# Shaping a nanobody against a GyrI-like protein

The target is a GyrI-like small molecule binding domain-containing protein from Actinoplanes. The site is a surface of beta strands bordered by loops and helices, with a mix of nonpolar, aromatic and charged side chains.

Target sequence: MEWLVMDEPRQDDDVAAVCIGGNSEAEVFNRAAQWIAKNDGSVEIQALHWQRVSRQPYPGRPVFEMHIYFEPQ

Starting nanobody: QVQLQESGGGLVQAGGSLRLSCAASERDFGIATMGWFRQAPGREREFLAQIYWYDGGTYYAESVKDRTTISRDNAKNTVYLEMNNLNADDTGIYFCAAERLNPRDPPERETYWGQGTQVTVSS

A model of the two together, with the target as the first chain:
Amino acid sequence: MEWLVMDEPRQDDDVAAVCIGGNSEAEVFNRAAQWIAKNDGSVEIQALHWQRVSRQPYPGRPVFEMHIYFEPQ
Amino acid sequence: QVQLQESGGGLVQAGGSLRLSCAASERDFGIATMGWFRQAPGREREFLAQIYWYDGGTYYAESVKDRTTISRDNAKNTVYLEMNNLNADDTGIYFCAAERLNPRDPPERETYWGQGTQVTVSS
């Protein structure tokens, strides 16, 4: 299975993203839910991506991230 | 492409403070974080501080945590760095950085760097 077929570049000018980081899974999910509730009706959510950072590029980087991809309305 | 413009560098006396600004060239809804790094000649680029753009969470290098503040003004697409009680070891080029999420290749990120602004701490 291929996650992306990149034979042709796509322009994503209308797609934006928010990144929510933290060191607690529950905290990150709660903040994501708050962001979604605040923006309900103002955005069209396209995708959610959960990331557990296995290697931090520098000390202090949060271990968990939620990426929310959306179109502003 | 996001372009970053630092300002506020220059000559500062030991014991003084610096206040740097970094403005993004335009609103970019894909920006995930903005942060500050610095580099002295012959040394690796050192992380100083980072702010998560939308939720406001801040993270600092332990070595500067007690005298450093990162903040943002979302309306101006600008991040700020304030550092107090400067000494000669704080001399270097200070870089603004932005991490942008790439919708085509999650979870991949693109990092954009400013040109850097020189800060020189005199005795």
């Amino acid at each position: 299975m291929e996650w992306l077929v990149m034979d042709e570049p796509r322009q994503d000018d209308d797609v934006a993203a928010v990144c929510i980081g933290g060191n607690s899974e529950a905290e990150v999910f709660n903040r994501a839910a708050q962001w979604i509730a605040k923006n309900d009706g103002s955005v069209e959510i396209q995708a959610l991506h959960w990331q557990r950072v296995s290697r931090q590029p520098y000390p202090g980087r949060p271990v968990f991230e939620m990426h929310i991809y959306f179109e502003p309305q | 492409q996001v372009q970053l413009q630092e300002s506020g560098g220059g000559l500062v006396q030991a014991g003084g403070s610096l206040r740097l600004s970094c403005a993004a060239s335009e609103r970019d809804f894909g920006i995930a974080t903005m942060g500050w790094f610095r580099q002295a000649p012959g040394r690796e680029r050192e992380f100083l501080a980072q702010i998560y753009w939308y939720d406001g969470g801040t993270y600092y290098a332990e070595s500067v945590k007690d005298r450093t503040t990162i903040s943002r003004d979302n309306a101006k697409n600008t991040v700020y760095l304030e550092m107090n009680n400067l000494n000669a070891d704080d001399t270097g080029i200070y870089f603004c950085a932005a991490e942008r999420l790439n919708p085509r290749d999650p979870p991949e990120r693109e990092t954009y760097w400013g040109q850097g602004t020189q800060v020189t701490v005199s005795s």

Numbering is sequential along each chain and follows no antibody scheme. All structures and binding effects described here are computed, not measured in a laboratory. Each variant is compared with the parent, the best design so far. Replacements are always in the binder, whose three binding loops are CDR1, CDR2 and CDR3.

## The CDR2 and CDR3 surfaces

The replacement D105R, in CDR3, leaves predicted binding about the same. Neither aspartate nor arginine keeps a steady contact with the target, which probably explains why even a charge reversal matters so little. The starting design remains the parent.

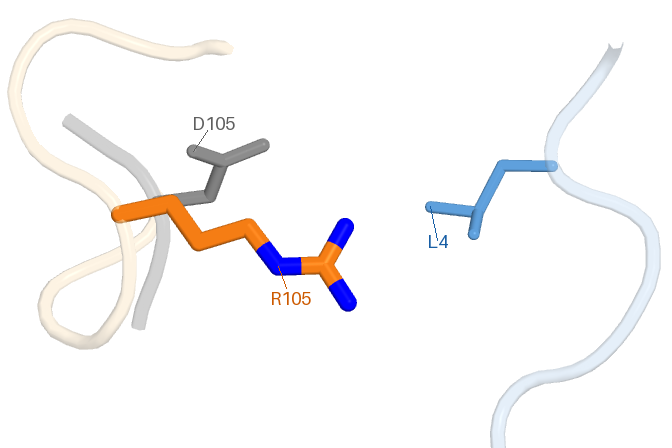
D105R is shown with the old side chain in gray, the new one in orange and target Leu4 in blue. Here and below, any dashes link polar atoms that lie close in one sampled model; some don't hold up in repeat predictions, and the text doesn't count them.

With Y52E and Y59D in CDR2 and R109G in CDR3, predicted binding is weaker. In the parent, binder Tyr52 lies against target Cys19, Ile20, Gly21 and Pro62 and hydrogen-bonds to Glu65. Binder Tyr59 also rests on that proline, and binder Arg109 forms a salt bridge with that glutamate. The variant cannot be placed reliably, so the loss of aromatic packing is only a plausible cause.

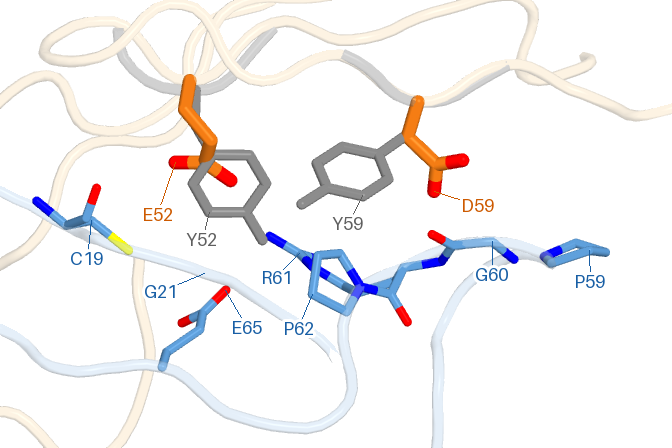
Y52E and Y59D are laid onto the parent's pose beside target Cys19, Gly21, Pro62 and Glu65.

Combining Y52A, D55W and R109M makes predicted binding much weaker. Alanine removes the ring at position 52, while the other replacements remove the charges that pair binder Asp55 with target Arg31 and binder Arg109 with target Glu65. No dependable pose emerges, and the cost cannot be divided among the three.

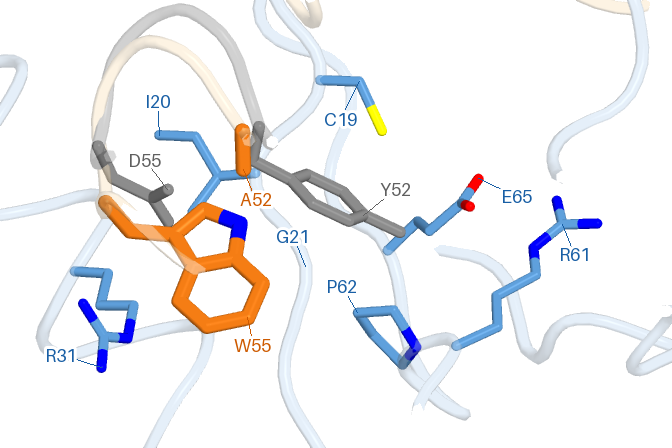
D55W and Y52A appear with target Cys19, Arg31, Pro62 and Glu65.

P106I, in CDR3, gives stronger predicted binding. The proline touches target Tyr69, whereas isoleucine reaches both Tyr69 and His49. Its branched nonpolar side chain probably covers these strand-borne rings more fully. This variant becomes the parent.

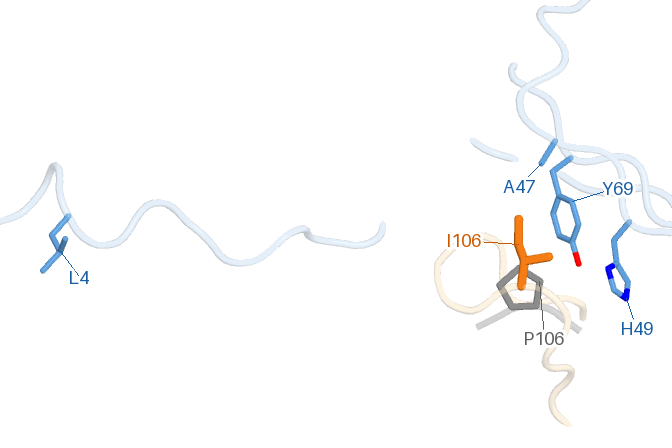
P106I is shown with target Ala47, His49 and Tyr69.

Predicted binding is essentially unchanged by R109E. The arginine pairs with target Glu65 and hydrogen-bonds to His67, but sits near the positive Arg61. In a shifted pose, glutamate bonds to target Gln51 and pairs with Arg55, but sits near the negative Glu65. Each charge seems to meet both attraction and repulsion here, and the parent keeps arginine.

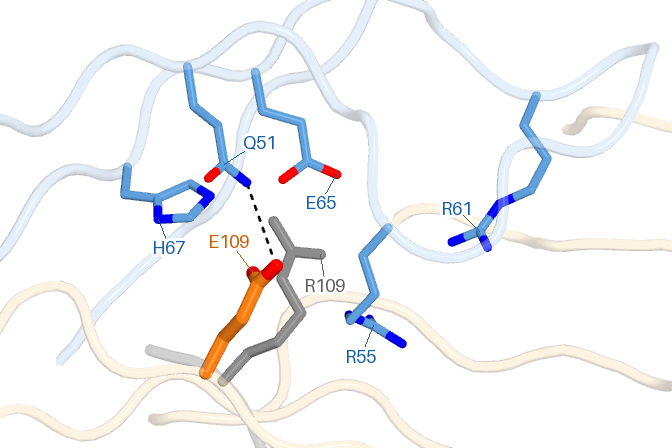
R109E is drawn among target Gln51, Arg55, Arg61, Glu65 and His67.

## CDR1 and its neighbours on the target's strands

The variant carrying F29Y, L101F, N102V and R104Q has weaker predicted binding. In the parent, binder Phe29 touches target Ala16 and makes a backbone hydrogen bond with Ala17. Binder Leu101 fits against target Ala17, His67 and Tyr69, and binder Arg104 pairs with target Asp12. Added bulk or the lost charge could be responsible, but the new pose is too uncertain to tell.

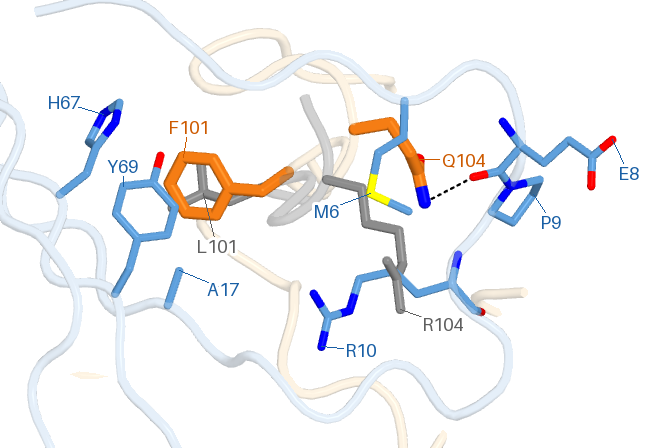
L101F and R104Q appear with target residues including Arg10, Ala17, His67 and Tyr69.

Together, A32P, Y59F and P107M weaken predicted binding greatly. The original residues contact target Cys19, Pro62 and His49, respectively. Adding a proline to CDR1 and taking one from CDR3 may reshape both loops, though there is no trustworthy pose to confirm it.

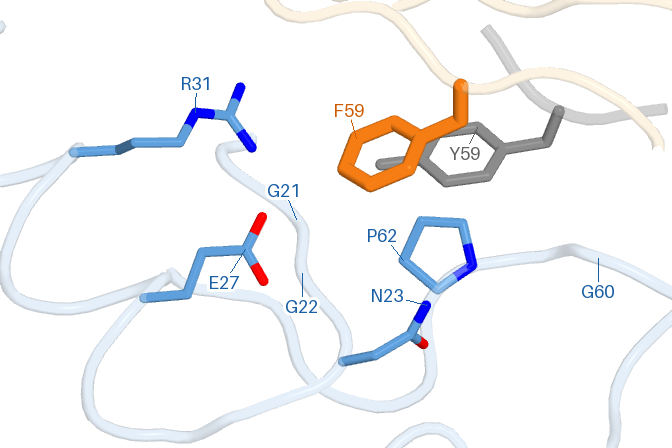
Y59F is shown with target Gly21, Gly22, Arg31 and Pro62.

For G30T, Y52T, E99K and P107L, predicted binding is much weaker. Threonine is too short to span the surface that binder Tyr52 covers, and lysine puts a positive charge where binder Glu99 pairs with target Arg61. Either could be costly, but the variant's placement is unresolved. The parent still carries P106I alone.

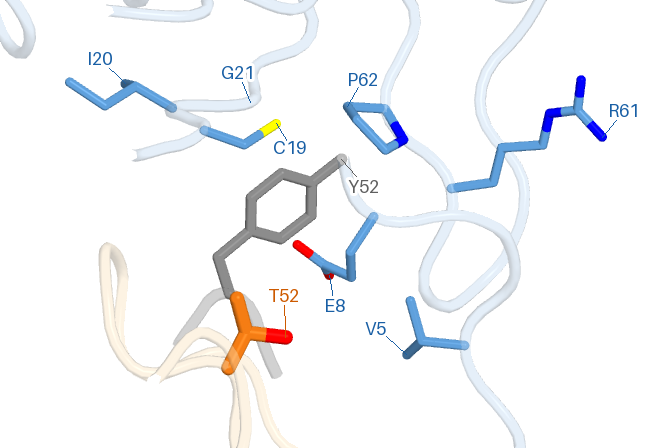
Y52T is drawn with target Cys19, Ile20, Gly21 and Pro62.

F29S, Y54D, P107G and R109E jointly strengthen predicted binding, and all four are carried forward. Binder Asp54 keeps the tyrosine's contact with target Val18, loses Trp35 and gains a hydrogen bond to the Cys19 backbone. Binder Gly107 trades packing against target His49 for a backbone hydrogen bond to Tyr69.

The pose also shifts, bringing binder Phe37, Phe47 and Gln50 against target Arg61. These gains apparently outweigh the contacts lost at position 29 and the closeness of binder Glu109 to target Glu65. No single replacement can take the credit.

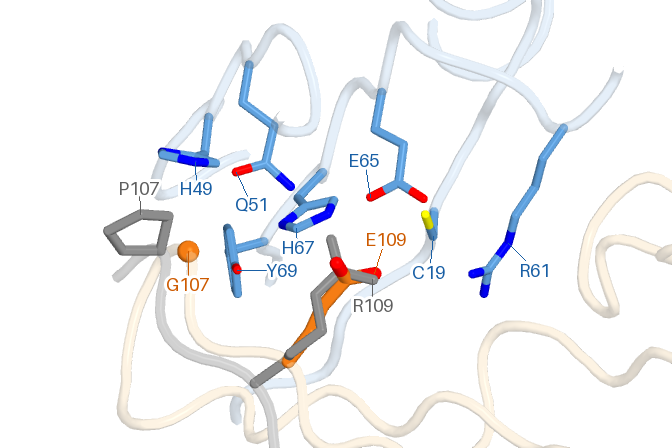
R109E and P107G appear with target His49, Glu65, His67 and Tyr69.

## The rim of the interface

Predicted binding becomes much weaker with G57N, Y59N, I106V and G107S. In the parent, binder Tyr59 hydrogen-bonds to the target's Gly21 backbone and to Arg31, and the shorter asparagine does neither. Binder Val106 lacks the isoleucine's contact with target Ala47, and binder Ser107 loses the bond to target Tyr69. The pose moves, and new packing between binder Asn57 and target Arg31 evidently fails to compensate.

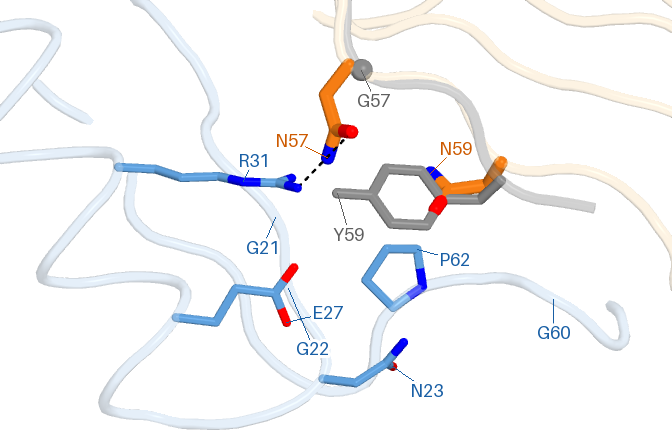
Y59N and G57N are shown with target Gly21, Gly22, Arg31 and Pro62.

The combination G57A, R100I and P103L yields stronger predicted binding and becomes the parent. Position 57 only grazes target Arg31 before and after, and position 100 has no lasting contact. Binder Leu103 lies on target Ala16 and Ala17, as the proline did. Elsewhere, binder Asp54 switches its hydrogen bond from target Cys19 to Trp35, and some other contacts lapse. The contacts offer no clear explanation for the gain.

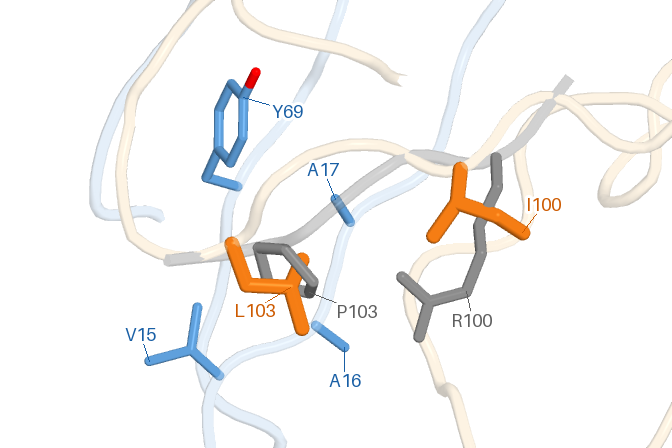
P103L and R100I are drawn with target Val15, Ala16, Ala17 and Tyr69.

With D55Y, Y59M and N102V, predicted binding is far weaker. Tyrosine cannot reproduce the salt bridge from binder Asp55 to target Arg31, and methionine has no hydroxyl to offer the target's Gly21 backbone. Binder Asn102 only brushes target Tyr69, so the CDR2 replacements are the likelier causes, although no reliable pose supports this.

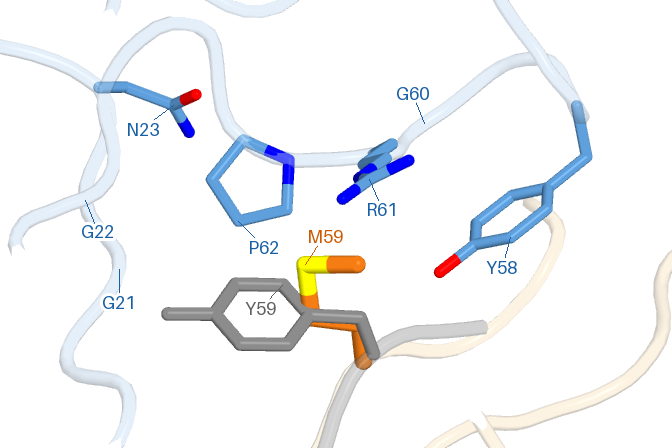
Y59M appears with target Gly21, Gly22, Arg61 and Pro62.

I31L, T58A and D105N, one in each binding loop, make predicted binding stronger and pass into the parent. None of these positions has more than a glancing contact, before or after. However, binder Ser29 now rests on target Ala16 and forms a backbone hydrogen bond with Ala17, as Phe29 once did. The benefit may be indirect, through a better-seated CDR1.

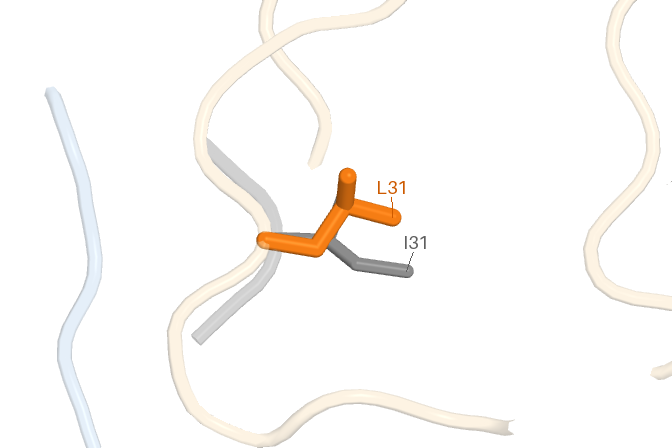
I31L is shown alone, with no target residue near enough to draw.

## The centre of the interface and its flanks

On its own, L101V in CDR3 weakens predicted binding. Valine keeps the leucine's contacts with target Ala17 and His67 and even adds Tyr69, while binder Ile106 loses target Ala47. New hydrogen bonds also appear elsewhere, so the contacts do not readily explain the result. Leucine may simply fit the space better than the shorter, beta-branched valine, and it stays.

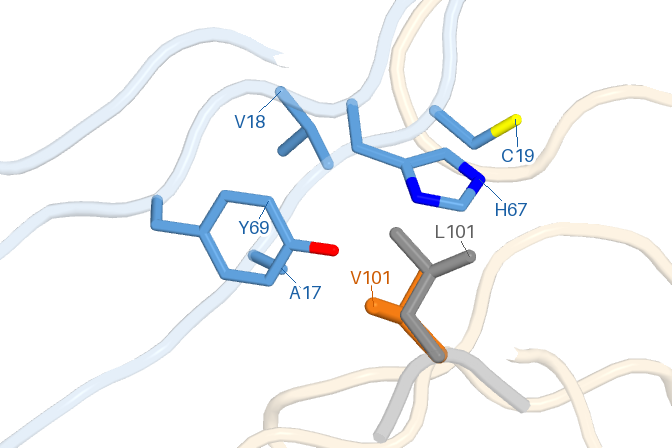
L101V is drawn with target Ala17, Cys19, His67 and Tyr69.

Predicted binding holds about level with S29P, D54E and E109K. Proline preserves the serine's contacts, including the backbone bond to target Ala17. Binder Glu54 still touches target Val18 and hydrogen-bonds to Trp35. Binder Lys109 gains a salt bridge with target Glu65 but lies near Arg61, the same compromise that arginine faces. The parent is unchanged.

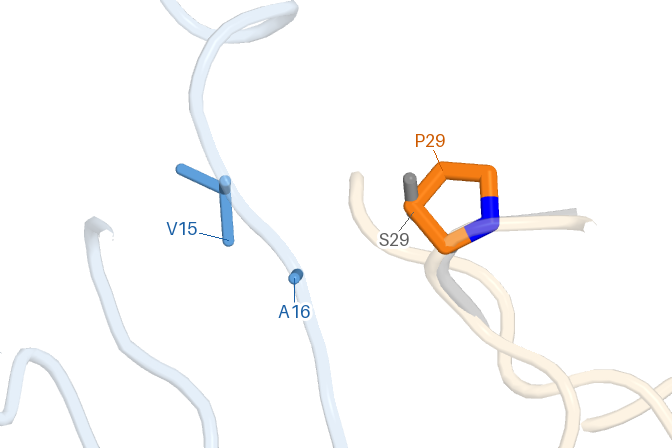
S29P appears beside target Val15 and Ala16.

The replacements G30Y, Y52W and Y59V lead to much weaker predicted binding. Tryptophan keeps a hydrogen bond to target Glu65 but exchanges Ile20 and Pro62 for Gly22 and Val63. Valine loses both the target's Gly21 backbone and Pro62. In CDR1, Tyr30 merely skims the target, and Ser29 loses its hold. The larger rings may unseat the loops, but their effect cannot be separated from that of Y59V.

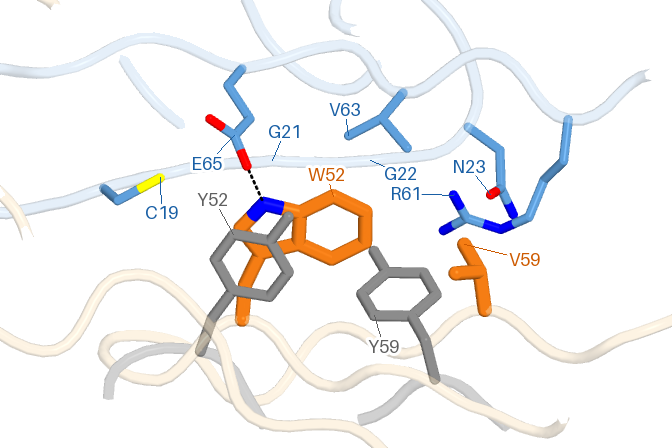
Y52W and Y59V are shown with target Cys19, Gly21, Asn23, Val63 and Glu65.

A variant with S29F, Y59I and L101F has weaker predicted binding. Binder Phe101 touches more of the target than leucine does, adding Val18, Cys19 and Tyr69. Yet positions 29 and 59 lose their hydrogen bonds to the target backbone, and binder Phe47 and Gln50 let go of target Arg61. Broader packing in one place apparently does not repay these losses.

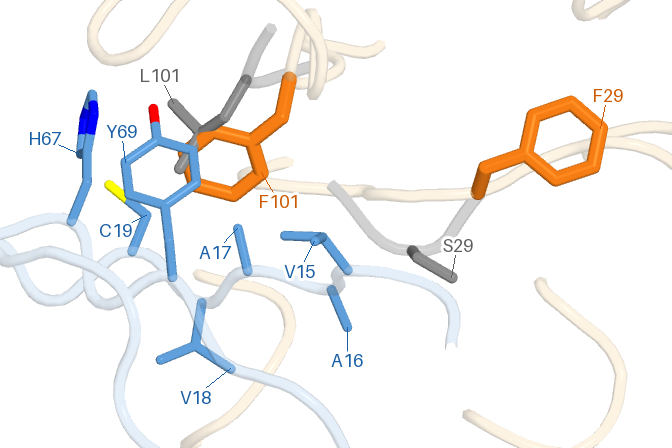
L101F and S29F are drawn with target Ala16, Ala17, Val18, Cys19, His67 and Tyr69.

When CDR2 receives Y52Q, D55G and Y59F, predicted binding is weaker. Glutamine finds hydrogen bonds to target Arg31 and the Gly21 backbone, but gives up Cys19, Pro62 and Glu65. Glycine removes the salt bridge to target Arg31. Phenylalanine still rests on target Pro62 but lacks the hydroxyl to bond with Gly21. The new polar contacts seem a poor exchange, and the parent stands.

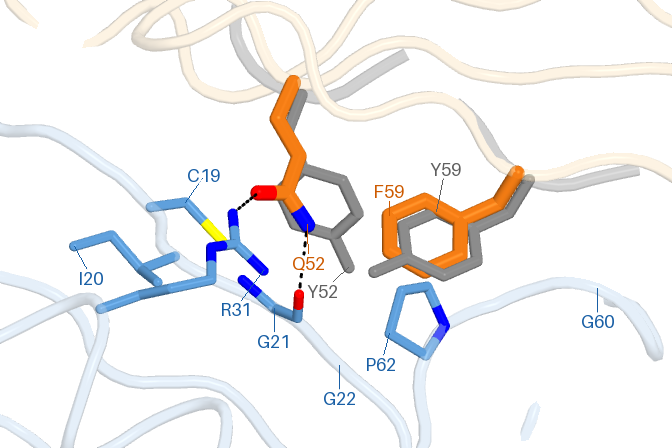
Y52Q and Y59F appear with target Cys19, Ile20, Gly21, Arg31 and Pro62.

## The whole interface

The best design overall carries F29S, I31L, Y54D, G57A, T58A, R100I, P103L, D105N, P106I, P107G and R109E. Its predicted binding is much stronger than that of the starting nanobody, and its interface is modelled with confidence.

Final nanobody: QVQLQESGGGLVQAGGSLRLSCAASERDSGLATMGWFRQAPGREREFLAQIYWDDGAAYYAESVKDRTTISRDNAKNTVYLEMNNLNADDTGIYFCAAEILNLRNIGEEETYWGQGTQVTVSS

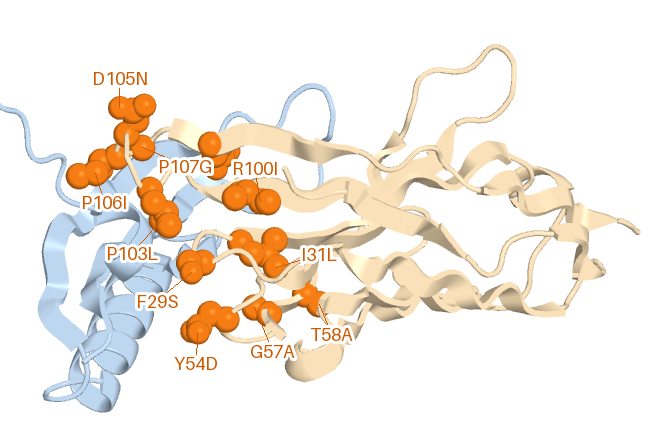
The final complex is shown with the target in pale blue, the binder in pale orange and the side chains that differ from the start as orange spheres.

In CDR2, the predictions favor tyrosines at 52 and 59, each combining ring packing around target Pro62 with a hydrogen bond, and aspartate at 55 opposite target Arg31. Every variant that replaces one of these has weaker predicted binding, although none changes it in isolation. At position 54, either aspartate or glutamate can hydrogen-bond to target Trp35.

In CDR3, they favor aliphatic side chains against the target's strands. The clearest evidence is for leucine at 101, on target Ala17 and His67, and isoleucine at 106, on target Ala47, His49 and Tyr69. Binder Leu103 and Gly107 also belong to this surface, though their support comes from combined replacements.

Around this core, binder Glu99, Gln50 and Phe47 engage target Arg61, while framework Phe37 and Phe47 lie against target Tyr58. Binder position 29 bonds to target Ala17 through its backbone and can do so with several side chains. Position 109, near target residues of opposite charge, tolerates either sign.

The predictions argue against stripping the CDR2 tyrosines of their rings or hydroxyls, removing the acidic partners of target Arg31 and Arg61, or exchanging binder Leu101 for valine or, less certainly, phenylalanine. They favor side chains that fit the strand surface while leaving the surrounding hydrogen bonds and salt bridges in place.